Nanobody edits against a Candidatus Thermoplasmatota proteasome protein

Target, a proteasome protein from Candidatus Thermoplasmatota (possibly one domain of it): MRVARGLIRLAMEIARNAHPREFLGFLREKDGVVKEIQIIPGTVTTGSSAFFRSIMKPIDFHIVGSIHSHPSGSVEPSPEDLITFSRTGKLHIIVAYPYCEDCWAAYDREGRPVQVELVD

Starting nanobody, numbered sequentially along the chain: QVQLQESGGGLVQPGGSLRLSCSASGSISSIYIAGWYRQALGKQRELVANIFRRGTTYYIDSVKGRFTISRDNAKNMVYLQMNSLKPEDTAVYFCNARVISSGYSGNSGYYWGQGTQVTVSS

This is the structural model for those sequences.
Amino acid sequence: MRVARGLIRLAMEIARNAHPREFLGFLREKDGVVKEIQIIPGTVTTGSSAFFRSIMKPIDFHIVGSIHSHPSGSVEPSPEDLITFSRTGKLHIIVAYPYCEDCWAAYDREGRPVQVELVD
Amino acid sequence: QVQLQESGGGLVQPGGSLRLSCSASGSISSIYIAGWYRQALGKQRELVANIFRRGTTYYIDSVKGRFTISRDNAKNMVYLQMNSLKPEDTAVYFCNARVISSGYSGNSGYYWGQGTQVTVSS
């Protein structure tokens, strides 16, 4: 999966601005590159309320997965994250406090670690 | 395959120090993120500290100022220096590492050690 470097930088800025609250968003692909984040309103919370309770995923062929932040500093998906991953696509990114350039990890639909190709 | 092996656990009095080591061996190209987790009896495993590829560190509040995570990339080693130990630090400590292949980010391997017991008692 090809991911824009600018998407990761944007995610870190969003996460820093929301901290200590989590943000959750959809990953959008265009022309074979994941490069846009669609923020899910009302999901910027602390703790377990970032869970996908009644998320209304738009019908959008460009949405390929999810992204969210962990104020805890862990890049490990929670049980609630695994439910979100199974429902929202094939690529999932967790960014973690302190939201540095390398402070993130990627996962597949089952929560298995995956590698991505960062592109300009 | 990557194997992680912890060492350096033991019994220590409150206020004492221990240094945990984690050795990574096998088919490893690069450690992307390394961390220490701990699990006390009857509790969930929790993050203690992370060290990221470029050296940024993170600590949970209960260990800040007392614990230091470090890494030696040339030796594929990760360390946790634990000072001013308290009884509540008693747990099995696990090393965790995420590895990457050249030209990629976001990790491809996710490995745990078998754990080392740390016991702090008077």
């Amino acid at each position: 999966m090809r991911v824009a470097r600018g998407l990761i930088r944007l995610a870190m800025e969003i996460a820093r601005n929301a901290h200590p609250r989590e943000f959750l968003g959809f990953l959008r692909e265009k022309d074979g590159v994941v490069k846009e984040i669609q923020i899910i309103p009302g999901t910027v919370t602390t703790g377990s309320s970032a869970f996908f309770r009644s998320i209304m995923k738009p019908i959008d062929f460009h949405i390929v997965g999810s992204i969210h932040s962990h104020p805890s500093g862990s890049v490990e998906p929670s049980p609630e994250d695994l439910i979100t991953f199974s429902r929202t696509g094939k690529l999932h990114i967790i960014v973690a406090y302190p939201y540095c350039e390398d402070c993130w990890a990627a996962y597949d639909r089952e929560g298995r670690p995956v590698q991505v190709e960062l592109v300009d | 395959q990557v194997q992680l092996q912890e060492s350096g656990g033991g019994l220590v009095q409150p206020g004492g120090s221990l240094r945990l080591s984690c050795s990574a061996s096998g088919s490893i190209s690069s450690i992307y993120i390394a961390g220490w987790y701990r699990q006390a009896l009857g509790k969930q495993r929790e993050l203690v500290a992370n060290i990221f590829r470029r050296g940024t560190t993170y600590y949970i509040d209960s260990v800040k100022g007392r614990f230091t995570i470090s890494r030696d990339n040339a030796k594929n080693m990760v360390y946790l220096q634990m000072n001013s130990l308290k009884p509540e630090d008693t747990a099995v400590y696990f090393c965790n590492a995420r590895v990457i292949s050249s030209g990629y980010s976001g990790n491809s391997g996710y490995y745990w050690g078998q754990g080392t017991q740390v016991t702090v008692s008077s």

The structures and binding effects below may be plausible, but all are computed and none is measured.

1. With p.Arg53Tyr and p.Arg54Asn, the modelled interface deteriorates sharply. In the parent, both CDR2 arginines lie against target Asp102, and Arg54 forms salt bridges with it and with target Glu101. The mutant has no reliable pose. Removing two positive charges beside an acidic patch is a likely cause, though the edits cannot be judged separately.

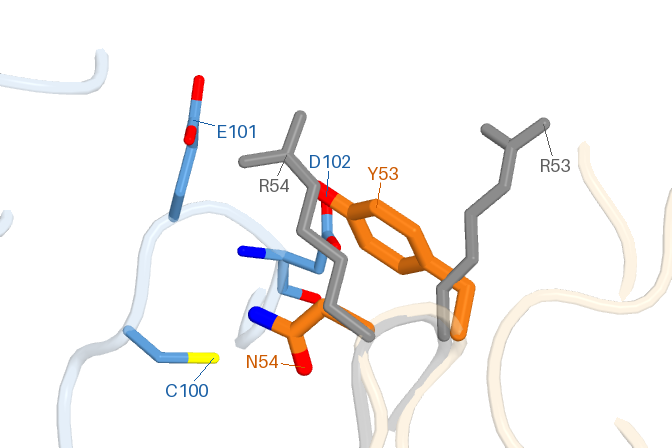
Edits p.Arg53Tyr and p.Arg54Asn, laid onto the parent's pose near target Cys100, Glu101 and Asp102, with old side chains gray, new ones orange and target residues blue. Throughout, dashed lines are the polar contacts of just the one model drawn; the description keeps to bonds found in a majority of the models.

2. The mutant carrying p.Arg54Lys and p.Asn107Tyr comes out behind in the prediction. Lys54 keeps the salt bridge to target Glu101, but trades the one to Asp102 for a backbone hydrogen bond. In CDR3, Asn107 pairs backbone to backbone with target Gln115, whereas its replacement finds no lasting contact. Either change could be responsible.

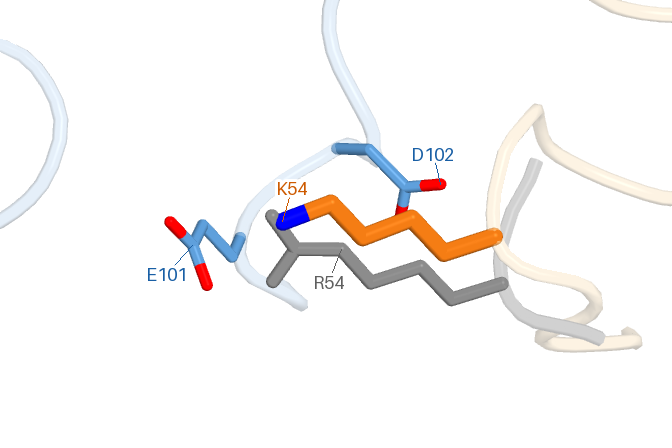
Edit p.Arg54Lys beside target Glu101 and Asp102.

3. Combining p.Arg54Tyr and p.Tyr110Lys makes the nanobody much less likely to bind, by the model. One edit removes the charge facing target Glu101 and Asp102. The other removes a CDR3 ring that rests on target Pro113 and hydrogen-bonds to Glu76. No trustworthy pose emerges, so the blame cannot be divided.

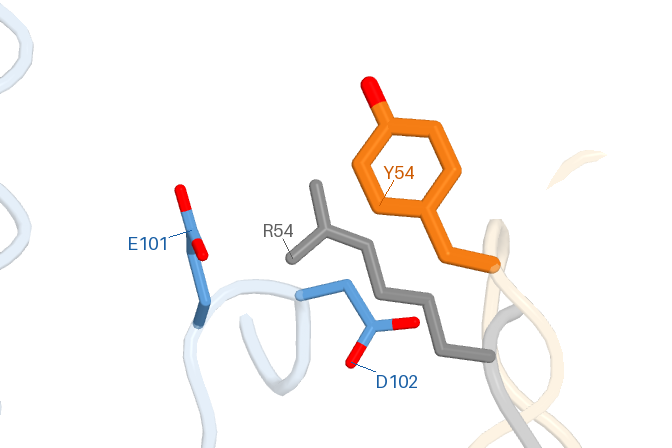
Edit p.Arg54Tyr beside target Glu101 and Asp102.

4. On making p.Asn107Phe, the modelled interface deteriorates. The backbone hydrogen bond to target Gln115 disappears, the new ring only grazes Pro113 and Gln115, and binder Ser108 also leaves Gln115. Since phenylalanine has the same backbone groups, the side chain presumably matters through the shape it gives the loop.

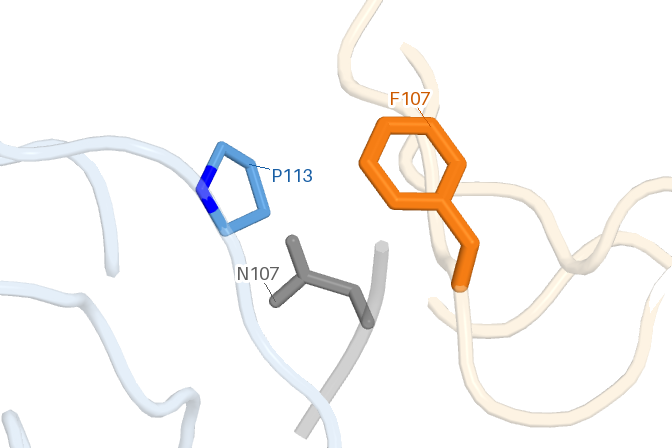
Edit p.Asn107Phe near target Pro113, with the parent laid onto the new pose.

5. The pair p.Ser101Pro and p.Tyr110Phe leaves the mutant behind in the prediction. Binder Ser101 only brushes target Gln115, but proline restricts the backbone, while Phe110 lacks the hydroxyl for bonding to target Glu76. The pose is too uncertain to show which matters.

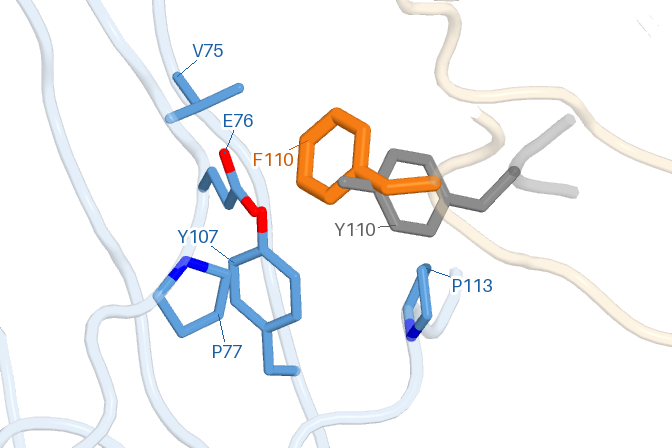
Edit p.Tyr110Phe among target Val75, Glu76, Pro77, Tyr107 and Pro113.

6. With p.Arg54Tyr alone, the nanobody is less likely to bind, by the model, and has no dependable pose. A neutral ring cannot replace arginine's salt bridges to target Glu101 and Asp102, which probably explains the loss. The third mutant falls further, suggesting that p.Tyr110Lys adds a cost there.

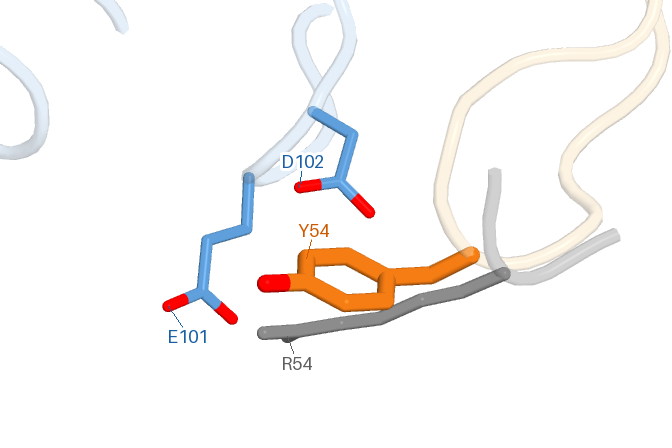
Edit p.Arg54Tyr, laid onto the parent's pose beside target Glu101 and Asp102.

7. The edit p.Ser101Tyr comes out about level in the prediction, and the parent stays. The tyrosine makes no stable contact, but the pose shifts. Binder Tyr32 and Arg53 gain hydrogen bonds to target Gln115, while Arg53 leaves Asp102 and Arg54 loses both salt bridges. The gains may offset the losses, so those bridges do not seem essential in every pose.

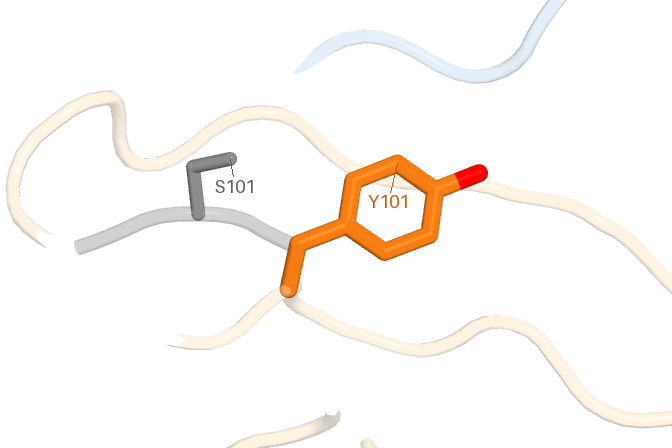
Edit p.Ser101Tyr, with the parent laid onto the new pose and no target residue close enough to draw.

8. Under p.Tyr32Phe and p.Asn107Asp, the modelled interface deteriorates. In the parent, CDR1 Tyr32 lightly touches target Asp102 and Trp104, and Asn107 bonds to the Gln115 backbone. Neither replacement holds a contact, the pose moves, and binder Arg54 loses its bridge to Asp102. Every replacement of Asn107 so far loses the backbone bond, although this mutant does not isolate its effect.

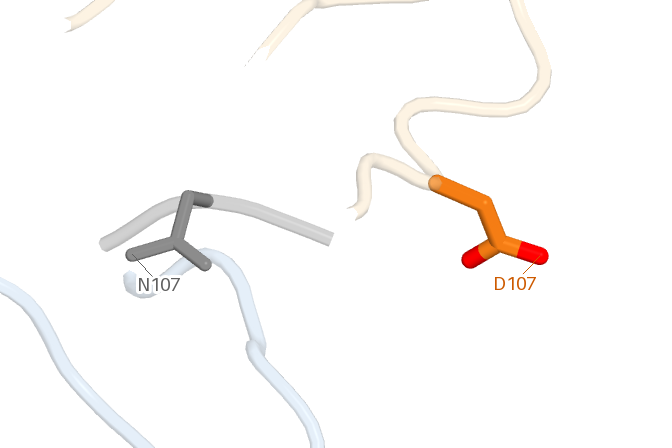
Edit p.Asn107Asp, with the parent laid onto the new pose and no target residue within drawing range.

9. With p.Tyr58His, the modelled interface improves, and this mutant becomes the parent. Like the tyrosine, this CDR2 histidine hydrogen-bonds to the backbone of target Ser72 and sits against Gly73 and Tyr97. It stops packing on Ser72 and picks up Pro98. The smaller polar ring may fit better between these two target loops.

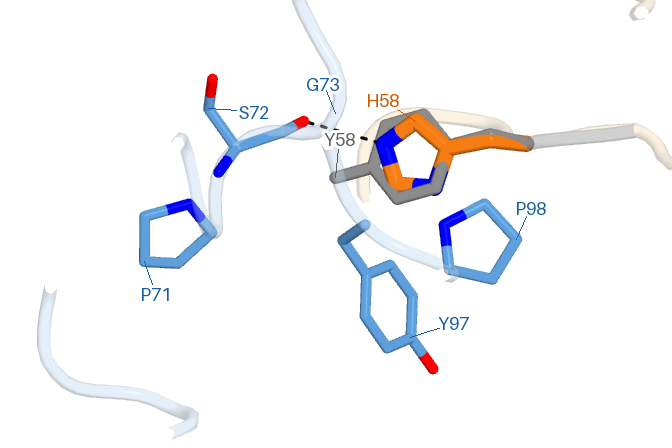
Edit p.Tyr58His among target Pro71, Ser72, Gly73, Tyr97 and Pro98.

10. The edit p.Ser108Met puts the mutant far behind in the prediction. The parent's small CDR3 serine lies against target Gln115, and with methionine the model cannot settle on a pose. The longer side chain may be hard to accommodate among these neighbours, but no contacts are available to confirm that.

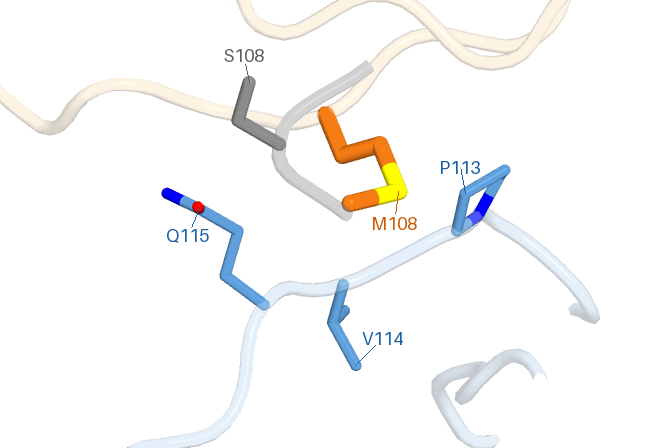
Edit p.Ser108Met near target Pro113, Val114 and Gln115.

11. After p.Tyr110Leu, the nanobody is more likely to bind, by the model, and the edit is kept. In the current parent, Tyr110 packs against target Pro113, whereas leucine only skims Pro113 and Glu76. Binder Arg98 takes over the salt bridge to Glu76 from framework Arg45. Less direct contact does not itself explain the gain, but removing the ring may let nearby side chains settle better.

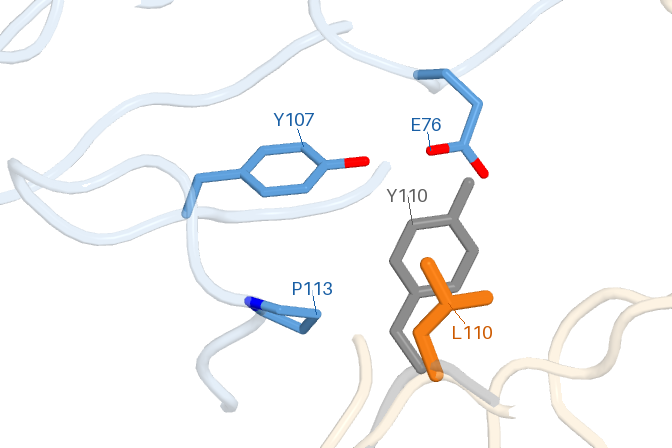
Edit p.Tyr110Leu near target Glu76, Tyr107 and Pro113.

12. Together, p.Arg98Tyr and p.Ser108Met come out ahead in the prediction, and both carry forward. CDR3 Tyr98 gives up arginine's bridge to target Glu76, but keeps the Val75 contact and the hydrogen bond to target Tyr107, and adds packing on Tyr107 and Pro113. Met108 reaches Pro113 as well as Gln115, and binder Gly106 gains a backbone hydrogen bond to Gln115. The two side chains plausibly form a shared hydrophobic cover over the proline. The same methionine fares badly in the tenth mutant, so its value apparently depends on Tyr98, Leu110 or both.

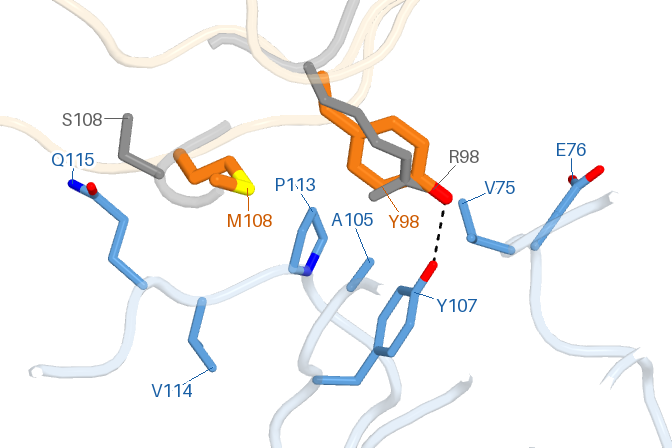
Edits p.Arg98Tyr and p.Ser108Met among target Val75, Glu76, Ala105, Tyr107, Pro113, Val114 and Gln115.

13. With p.Met108His, the modelled interface deteriorates greatly. Histidine still meets target Gln115 but loses Pro113. The hydrogen bonds from binder Gly106 to Gln115 and from binder Tyr32 to the target Asp102 backbone also go. A rigid, polar ring seems a poor substitute for a flexible, nonpolar chain here.

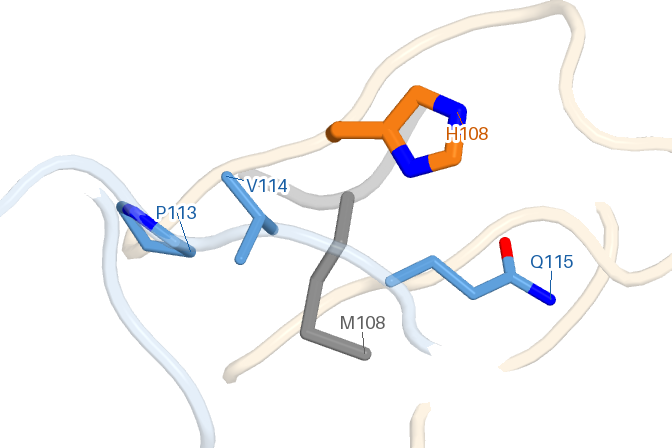
Edit p.Met108His beside target Pro113, Val114 and Gln115.

14. The edit p.Val99Ile leaves the nanobody about as likely to bind, by the model, and is not kept. Neither side chain at this CDR3 position makes sustained contact with the target, which fits an extra methyl group mattering little.

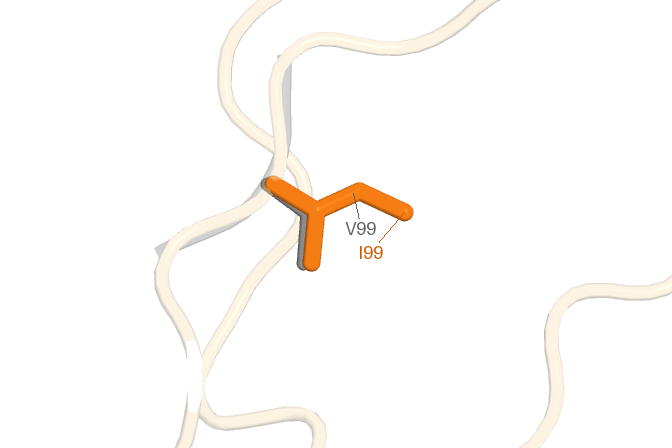
Edit p.Val99Ile, with no target residue near enough to show.

15. The p.Ile100Arg mutant falls behind in the prediction. CDR3 Ile100 packs against target Gln115, which the arginine hardly reaches. Binder Tyr32 loses its hydrogen bonds to the backbone of target Asp102 and Trp104, and binder Gly106 loses its bond to Gln115. The compact, branched isoleucine may help hold both binder loops in position.

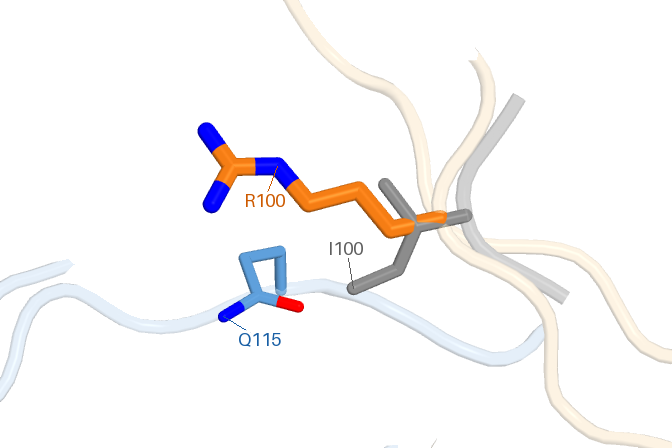
Edit p.Ile100Arg beside target Gln115.

16. When p.Ile100Arg is paired with p.Tyr104Asp, the modelled interface deteriorates. Here Arg100 both packs against target Gln115 and hydrogen-bonds to it, while binder position 104 has no persistent contact before or after. Yet the same Tyr32 and Gly106 bonds vanish as with arginine alone, suggesting that a direct bond cannot make up for isoleucine's supporting role.

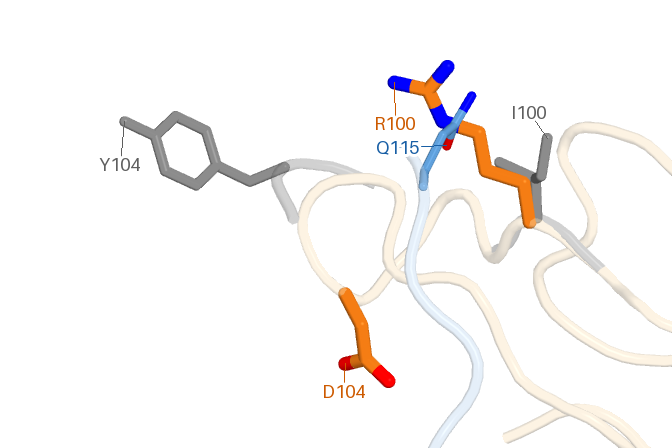
Edits p.Ile100Arg and p.Tyr104Asp, with target Gln115.

17. With p.Met108Tyr, the nanobody is far less likely to bind, by the model. Tyrosine keeps methionine's contacts with target Pro113 and Gln115 and adds Val114, but binder Tyr32 loses its bonds to the backbone of target Asp102 and Trp104. As with histidine, a ring here may disturb how the rest of the binder sits, despite touching more of the target in this case.

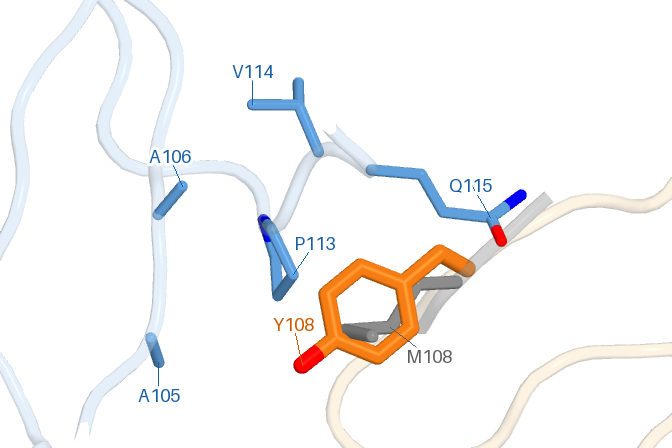
Edit p.Met108Tyr near target Ala105, Ala106, Pro113, Val114 and Gln115.

The best design is the twelfth mutant, carrying p.Tyr58His, p.Arg98Tyr, p.Ser108Met and p.Tyr110Leu. It comes out far ahead of the start in the prediction, with a confidently modelled interface.

Final sequence: QVQLQESGGGLVQPGGSLRLSCSASGSISSIYIAGWYRQALGKQRELVANIFRRGTTHYIDSVKGRFTISRDNAKNMVYLQMNSLKPEDTAVYFCNAYVISSGYSGNMGLYWGQGTQVTVSS

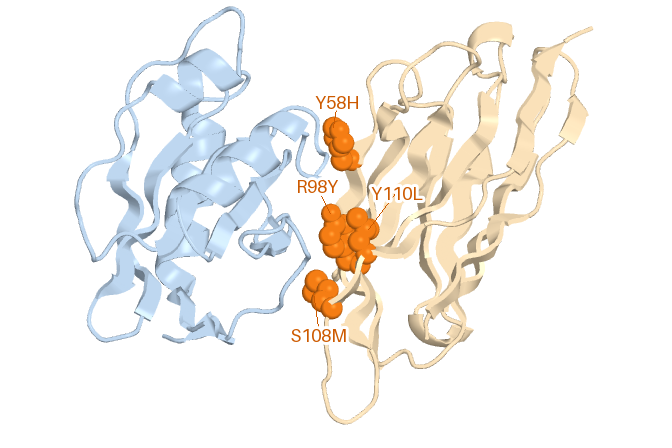
The whole final complex, with the target pale blue, the binder pale orange and the side chains that differ from the start as orange spheres.

Against this target, the predictions favor positive charge facing its acidic Glu101 and Asp102, supplied by binder Arg53 and Arg54, with Phe52 and Thr56 packing alongside. At the target's Ser72 to Glu76 loop, they favor a small polar ring at binder position 58 that bonds to the Ser72 backbone. Binder Ile33, Tyr37, Leu47 and Asn50 also hold this loop, and Arg45 pairs with Glu76 in the final design, though none of these was varied.

Over target Val75, Tyr107, Pro113 and Gln115, the predictions favor a mostly nonpolar CDR3 surface: aromatic Tyr98 together with flexible Met108, branched Ile100, and leucine in place of tyrosine at 110. This arrangement goes with the hydrogen bonds made by binder Tyr32 and Gly106, which are worth checking after any nearby edit. The binder changes to avoid are tyrosine at 54, arginine at 100, histidine or tyrosine at 108, Met108 without its accompanying edits, and, at least in the starting design, an aromatic replacement for Asn107.